# Nanobody substitutions against phosphoribosylglycinamide formyltransferase

The target is phosphoribosylglycinamide formyltransferase from Bacillales.

Target sequence: METERLITTDKGLRLLARIRTICMALPETEEKIDGFGHTSFRVQDKPYVMMGQTGDVANLHLKTDKETQSLLLAREDDAYRMTPYIGRHGWVTAVHADPDADAAVWYELTELITEAYLRTAPKRLRNSFLRS

Starting nanobody, numbered sequentially along the chain: QVQLQESGGGLVQAGGSLRLSCAASGRTENIYTMGWFRQAPGKEREFVAAVRWSGGTTYNADSVKGRFTISRDNAKNTVSLQMNSLKPEDTAVYYCAAKDLSPSTGVFQKYWGQGTQVTVSS

Modelled complex:
């Protein structure tokens, strides 16, 4: 099993740029690189999206809940897999994340990222999101 | 508990237009997105378009960009899908979908309408 590291490939950096755009539009999101080289997007210092690189592949990890995780892992297209080590806390890895994916894939990813944020955010930010 | 009611499907010639509508009723105060998916015979259900309640951001699948427009009606709990320049490939059952969010728990629920048939003849 390869250890994840900082994203360095051109394709991976383009994917990261698109993910950053989505996350940084969500109120009070901060981007941090952890001690293992993961780029994390956090609200109230709790991560809801993480990215790293294994070999030449950039990985996109999304926090979900147990029910959502089960549905995503049950998909016949194998678009998601359980994230190593933290998957028991509801994390999935999006296998189909690609900076050049079509709009339907990007809508799905944007929706899951937004939901990860809302699930992690305090009630105040969830209320603000619903009212804005 | 959200109920979705669709209308506006039917038969139309290629190049023609249809307007679908979907009204949400029930406990609608926490709906944060509504949209449309479609399923053609022998194919999996696919995303068509969605609108975010807050901010009004819209999303469209590549296959319908420039031809379909999703919008919210003045009545807040209703979305419409204006479908122009219809092609035989757009023939499908169109499903309205909505999601709500519990602000206290952070739990999401997804709701589906019964579907409405759109048939585009050549």
């Amino acid at each position: 099993m390869e250890t994840e590291r900082l994203i360095t490939t051109d394709k991976g950096l383009r994917l990261l740029a698109r993910i950053r755009t989505i996350c940084m539009a969500l109120p009070e999101t901060e981007e941090k690189i952890d001690g293992f080289g993961h780029t994390s997007f956090r609200v109230q210092d709790k991560p809801y999206v993480m990215m790293g690189q294994t070999g030449d592949v950039a990985n996109l990890h999304l926090k979900t809940d147990k029910e959502t995780q089960s549905l995503l892992l049950a998909r016949e297209d194998d678009a998601y897999r359980m994230t190593p080590y933290i998957g028991r806390h509801g994390w999935v890895t999006a296998v189909h994340a690609d900076p050049d994916a079509d709009a339907a894939v990007w809508y799905e990813l944007t929706e899951l990222i937004t939901e990860a944020y809302l699930r992690t955010a305090p009630k105040r930010l969830r209320n603000s999101f619903l009212r804005s | 508990q959200v109920q979705l009611q669709e209308s506006g499907g039917g038969l139309v010639q290629a190049g023609g237009s249809l307007r679908l509508s979907c009204a949400a009723s029930g406990r609608t105060e926490n709906i944060y997105t509504m949209g449309w998916f479609r399923q053609a015979p022998g194919k999996e259900r696919e995303f068509v378009a969605a609108v975010r309640w807050s901010g009004g951001t819209t999303y469209n699948a590549d296959s319908v960009k420039g031809r379909f427009t999703i919008s919210r009606d003045n009545a807040k709990n209703t979305v419409s899908l204006q479908m122009n320049s219809l092609k035989p490939e757009d023939t499908a059952v169109y499903y309205c979908a909505a999601k709500d969010l519990s602000p206290s728990t952070g739990v999401f629920q997804k709701y589906w309408g019964q579907g409405t048939q759109v048939t585009v003849s050549s």

All structures here are modelled, and all effects on binding are predicted from those models, not measured.

## L101→V/P103→Q

What happens when CDR3 takes a shorter hydrophobic residue and trades proline for glutamine? With L101→V/P103→Q, predicted affinity decreases sharply. L101 rests against target L118, R126 and L130, whereas valine only grazes the leucines. Glutamine loses proline's contacts with target N127 and L130 and its backbone hydrogen bond to R126. Either substitution could loosen the loop's grip.

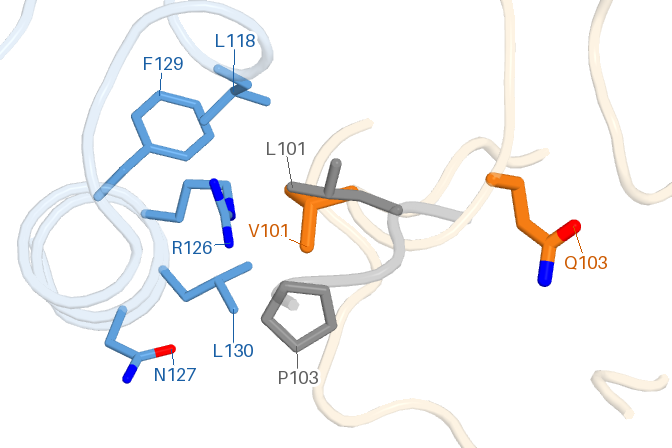
L101→V/P103→Q near target L118, R126 and L130, with old side chains gray, new ones orange and target residues blue. The close-ups each come from a single predicted structure, whose polar contacts are dashed; the text goes by what most predictions agree on, which may be fewer bonds.

## Y32→N/S54→T

Can other polar residues stand in for a CDR1 tyrosine and a CDR2 serine? Y32→N/S54→T brings a large predicted loss. Asparagine hardly reaches target F129, where the tyrosine rests. Threonine stays beside target S132 but lacks serine's hydrogen bond to the F129 backbone. Both changes reduce contact with the same aromatic residue, a plausible cause of the loss.

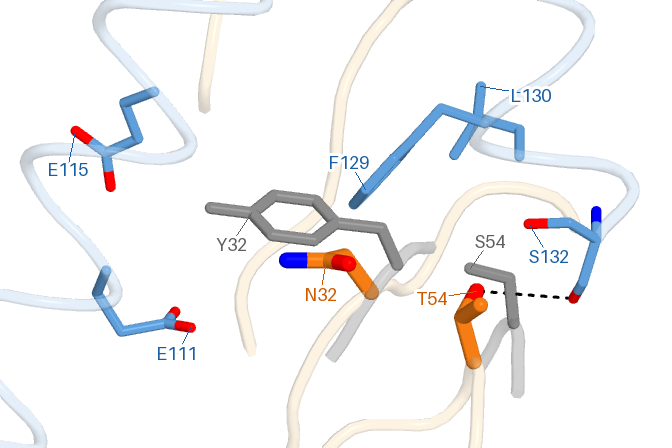
Y32→N/S54→T beside target F129, L130 and S132.

## N30→V/P103→L

How does more hydrophobic surface in CDR1 and CDR3 fare? N30→V/P103→L is predicted to weaken binding greatly. Valine meets target L130 as asparagine does, and leucine retains proline's contacts, including the backbone hydrogen bond to target R126. The contacts do not explain this result.

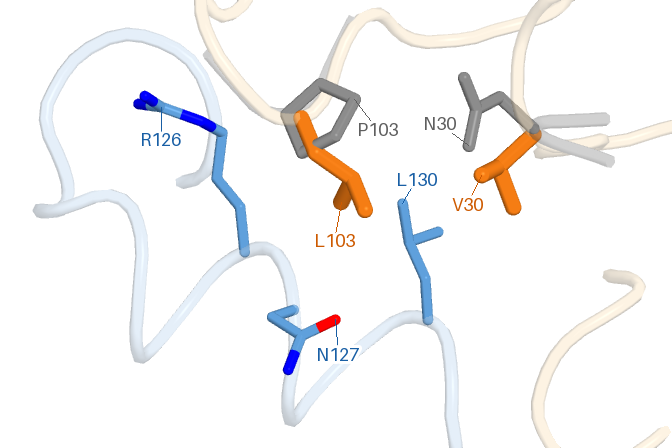
N30→V/P103→L with target R126, N127 and L130.

## Y32→L/T33→L

What about neighbouring leucines in CDR1? Y32→L/T33→L is predicted to be very damaging. The pose shifts: position 32 leaves target F129 for T110, E111 and T114, while position 33 moves from the edge of target Y107 and E111 onto F129 and L130. Binder R52 also loses F129, so the new contacts may not repay the rearrangement.

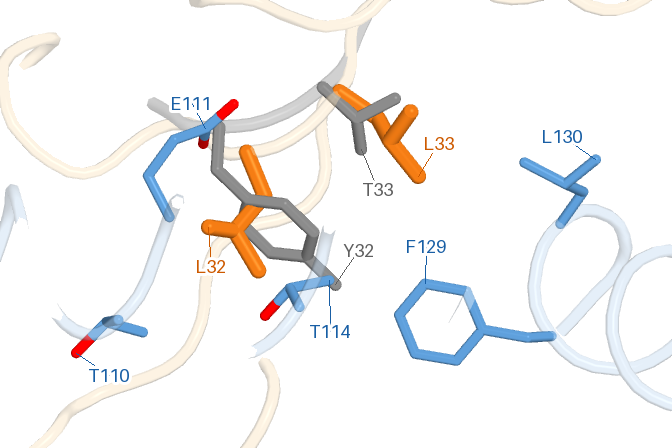
Y32→L/T33→L near target T110, T114 and F129, with the old binder laid onto the new pose.

## R52→F/K110→R

Suppose a CDR2 arginine becomes aromatic and a CDR3 lysine becomes arginine? Predicted affinity increases with R52→F/K110→R, and this candidate becomes the parent. Where R52 touches target F129, phenylalanine lies against Y107, T110 and E111. Binder K110 has no lasting partner, but arginine hydrogen-bonds to target Y107 and forms a salt bridge with E111. Binder Y59 also gains target W106 and a hydrogen bond to T110.

A ring plausibly suits this partly aromatic helix face, and arginine's broad charged tip can serve neighbouring acceptors. Neither substitution can be credited alone.

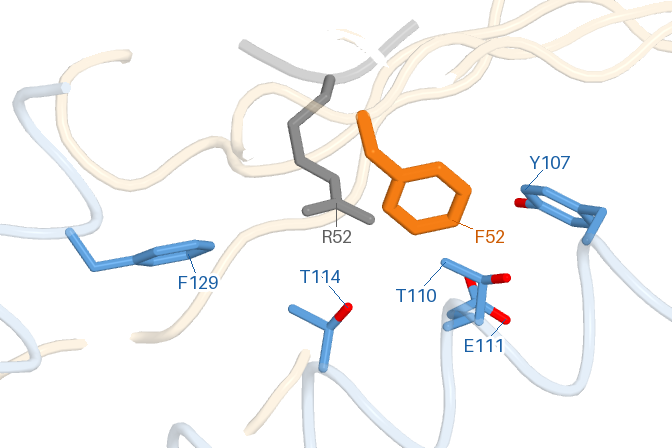
R52→F among target Y107, T110, E111 and F129.

## Y32→M/R110→W

Can methionine in CDR1 and tryptophan in CDR3 be accommodated? Y32→M/R110→W is predicted to be tolerated, with no gain, so the parent stays. In this parent, Y32 hydrogen-bonds to target E115 and touches T114, L118 and F129. Methionine instead meets target E111 and L112, while tryptophan leaves arginine's partners to hydrogen-bond with target D65 and T68. The pose is different, so this says little about their fit in the parent's arrangement.

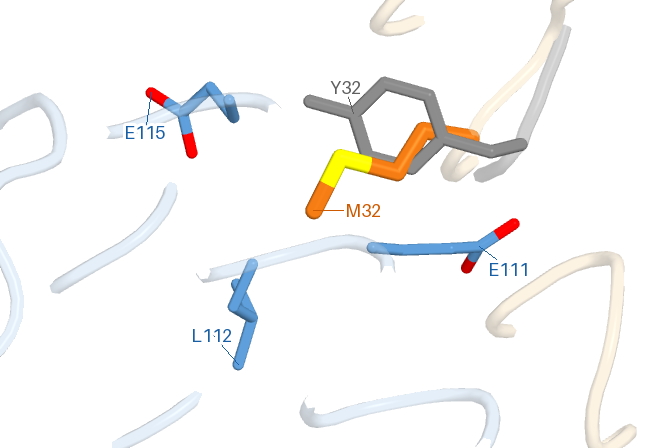
Y32→M near target E111, L112 and E115, with the old binder superimposed on the new pose.

## Y32→F/F52→P

What follows from removing a CDR1 hydroxyl and putting proline in CDR2? Y32→F/F52→P gives a steep predicted loss. Phenylalanine cannot make tyrosine's hydrogen bond to target E115, and proline gives up the contacts of F52 with target Y107, T110 and E111. The pose shifts too, perhaps partly because proline constrains the backbone.

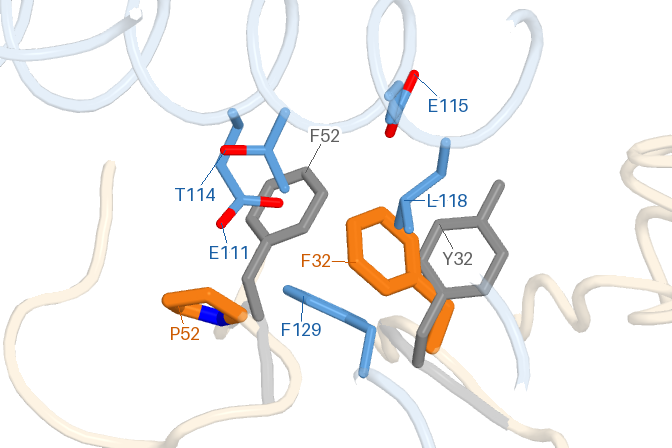
Y32→F/F52→P near target E111, E115 and F129, with the old binder laid onto the new pose.

## S54→Q/K99→R

Does extra reach matter in CDR2 and CDR3? S54→Q/K99→R is predicted to weaken binding. Glutamine stays against target F129 but loses the hydrogen bond that serine makes, in this parent, to the target A25 backbone. Arginine preserves lysine's salt bridges with target E111 and E115. The cost could lie in the lost bond or in arginine's bulk.

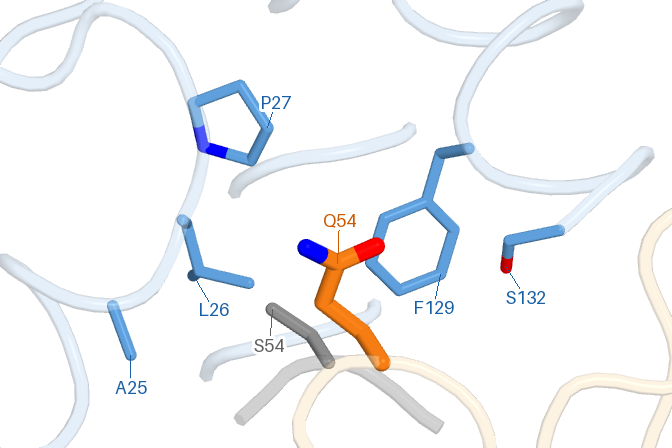
S54→Q beside target A25, L26 and F129.

## L101→M/R110→S

How does CDR3 respond to a flexible methionine and a small serine? Predicted affinity decreases greatly with L101→M/R110→S. In the parent, L101 touches target L118 and R110 links target Y107 and E111. The candidate cannot be placed reliably, so its contacts are unknown, although serine has no charge for a salt bridge.

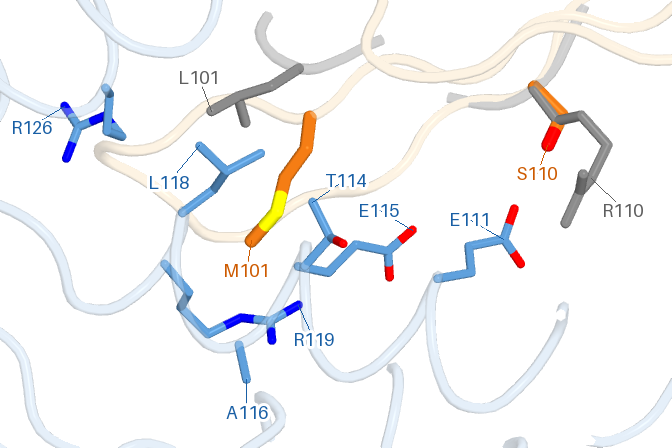
L101→M/R110→S laid onto the parent's pose, near target E111, E115 and L118.

## G55→I/P103→L

What if branched hydrophobic residues replace a CDR2 glycine and the CDR3 proline? G55→I/P103→L is predicted to be advantageous, and both substitutions carry forward. Glycine has no stable contact, whereas isoleucine reaches target A25, L26 and F129. Leucine only brushes target R126, N127 and L130, where this parent's proline is disengaged. Binder S54 regains its bond to the target F129 backbone, while Y32 loses contact with that residue.

Covering a nonpolar patch with I55 is the likelier explanation, though unproven. P103→L has now accompanied both a loss and a gain, so its context appears to matter.

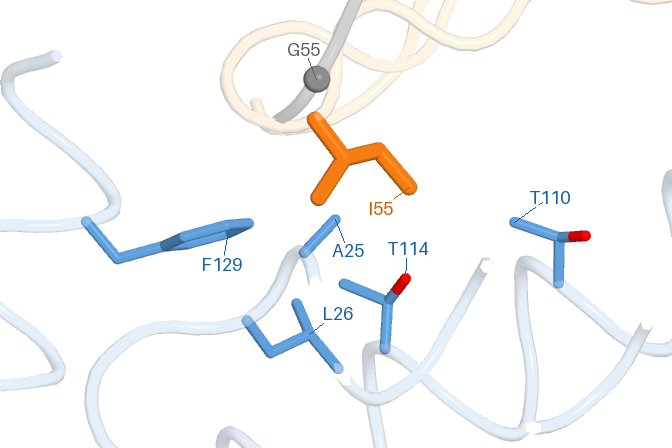
G55→I with target A25, L26 and F129.

## Y32→R/I55→L

Would a positive charge in CDR1 and different branching in CDR2 change anything? Y32→R/I55→L produces a predicted loss. Arginine abandons tyrosine's site at target T114, E115 and L118 for L130 and a hydrogen bond to the S132 backbone. Leucine keeps target L26 but loses A25 and F129, suggesting that shape matters alongside hydrophobicity.

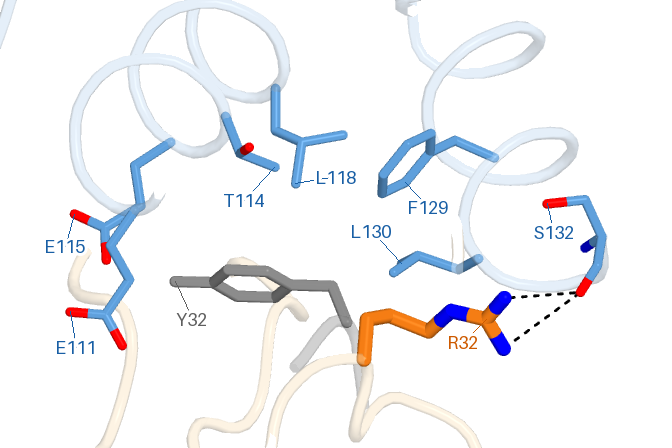
Y32→R among target E115, L130 and S132.

## A50→L/R110→Y

Is there room for leucine in CDR2 together with tyrosine in CDR3? A50→L/R110→Y is predicted to be severely damaging. Leucine touches target Y107, as alanine does. Tyrosine hydrogen-bonds to target E111, but arginine's salt bridge and its bond to target Y107 disappear. Lost charge pairing, crowding at position 50, or both could be responsible.

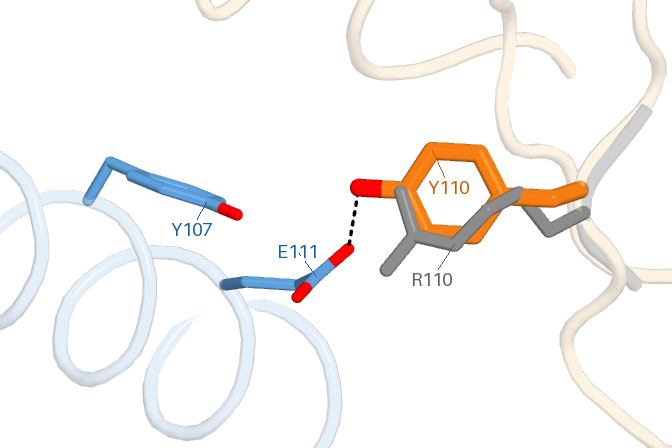
R110→Y beside target Y107 and E111.

## S54→Q/F108→A

What does glutamine in CDR2 do when CDR3 also loses a ring? S54→Q/F108→A is predicted to strengthen binding and becomes the parent. Glutamine lies against target F129 and L130, giving up serine's hydrogen bonds to F129 and S132. Alanine retains target E115 but releases L118 and R119. Meanwhile, binder L101 gains target E115 and R119, and Y32 gains target E111.

Removing the ring may let L101 settle against the helix. Since S54→Q accompanies a loss when paired with K99→R, glutamine cannot simply take the credit.

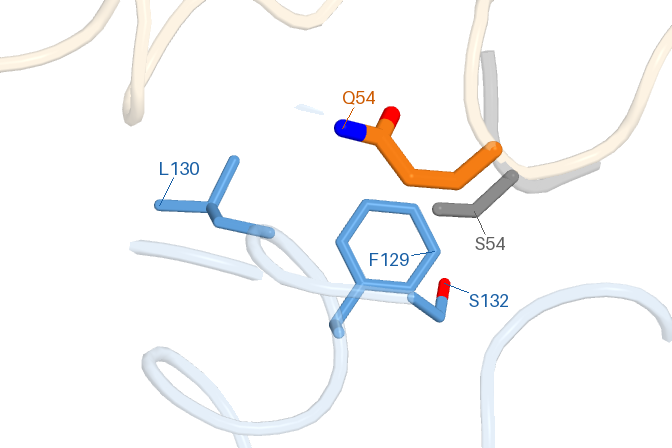
S54→Q with target F129, L130 and S132.

## Y59→I/L101→I

Can isoleucine serve in both CDR2 and CDR3? Y59→I/L101→I leaves predicted affinity about level, and the parent is retained. Position 59 loses target W106 and the hydrogen bond to T110, keeps Y107 and adds A103. I101 preserves leucine's partners, and binder I55 regains target L26. Nonpolar contacts may offset the missing bond.

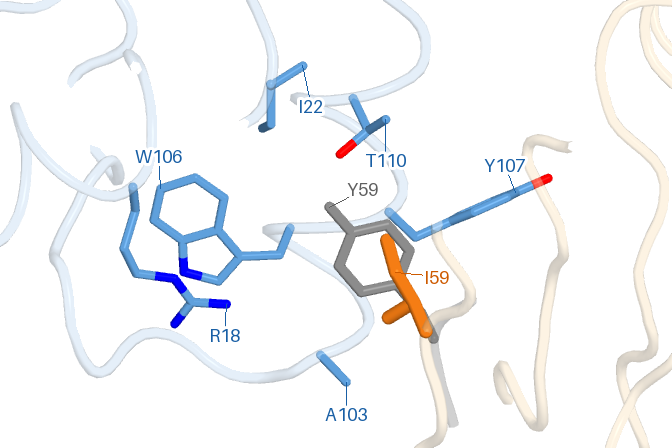
Y59→I near target A103, W106, Y107 and T110.

## Y32→W/A108→L

How do larger side chains fare in CDR1 and CDR3? A large predicted loss follows Y32→W/A108→L. Tryptophan hydrogen-bonds to target T114 instead of E115 and reaches L26, L118 and F129, while leucine adds target L118. However, binder Q54, I55 and L101 lose target L130, F129 and E115, respectively. The added bulk may displace useful neighbours.

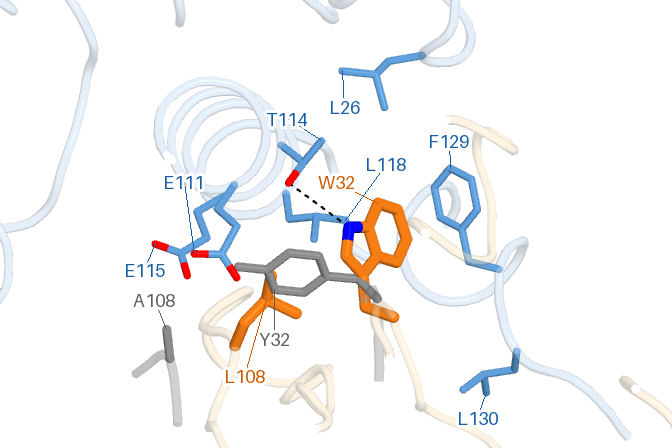
Y32→W/A108→L among target L26, T114, E115, L118 and F129.

## N30→A/Q54→I

What if amides in CDR1 and CDR2 turn nonpolar? With N30→A/Q54→I, predicted affinity decreases. Both positions leave target L130 for Y107 in a different pose, and isoleucine also meets target E108 and E111, bonding to the latter through its own backbone. The amides may help favor the parent's orientation.

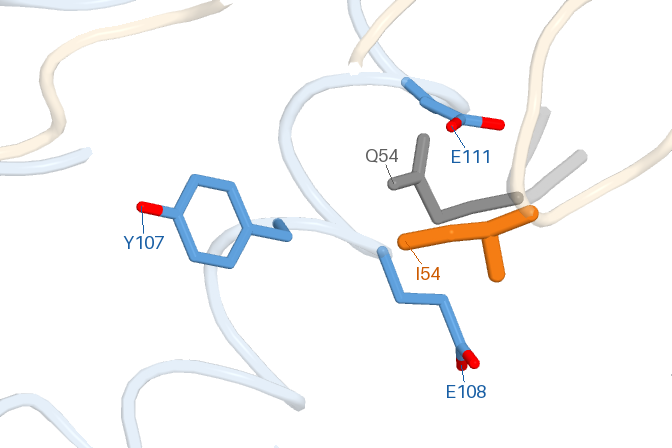
Q54→I near target Y107, E108 and E111, with the old binder superimposed on the new pose.

## F52→M/V107→A

Can methionine replace the ring at CDR2 position 52 while a CDR3 valine shrinks? F52→M/V107→A is predicted to be roughly neutral and is not kept. Methionine holds target Y107 and T110 but loses E111. Binder position 107 stays peripheral, skimming target D65 instead of E67. New hydrogen bonds from binder Y32 and T33 may compensate as K99 loses its salt bridge to target E111 and R110 its bond to target Y107.

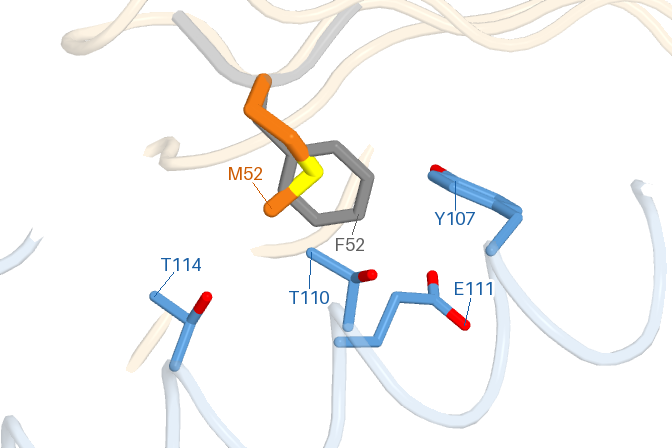
F52→M beside target Y107, T110 and E111.

## What this target wants from a binder

The best candidate carries R52→F/S54→Q/G55→I/P103→L/F108→A/K110→R, a large predicted gain over the start, with a confidently modelled interface.

Final nanobody: QVQLQESGGGLVQAGGSLRLSCAASGRTENIYTMGWFRQAPGKEREFVAAVFWQIGTTYNADSVKGRFTISRDNAKNTVSLQMNSLKPEDTAVYYCAAKDLSLSTGVAQRYWGQGTQVTVSS

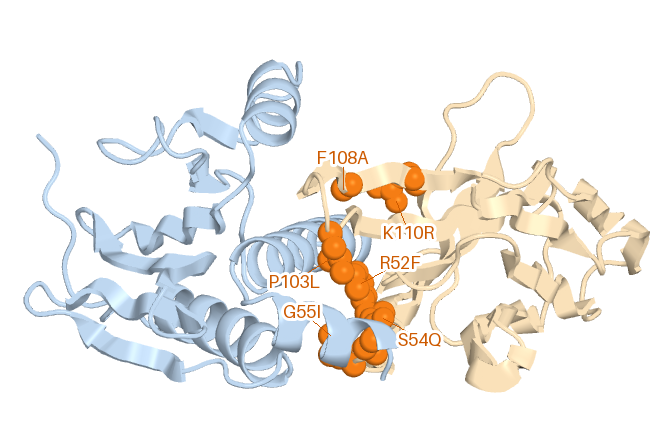
The final complex, with the target pale blue, the binder pale orange and side chains that differ from the start as orange spheres.

The predictions favor a hydrophobic surface around target Y107, supplied by framework F37 and F47 and by CDR2 A50, F52 and Y59. Methionine at 52 and isoleucine at 59 are tolerated in the pairs tried, so rings there appear optional.

Opposite target E111 and E115, they favor positive charges at binder 99 and 110 and a hydrogen-bonding tyrosine at 32. Every candidate replacing Y32 is predicted to lose affinity, except one that adopts another pose, although each carries a second substitution.

Around target F129 and L130, the favored combination is N30, Q54, a branched hydrophobic I55 and L103. Along target E115, L118 and R119, it is leucine or isoleucine at binder 101 beside a small residue at 108.

The predictions argue against proline at 52, added bulk at 32, 50 or 108, a shorter side chain at 101, and losing the charge at 110 in this pose. Because the substitutions come in pairs, each of these preferences remains an inference.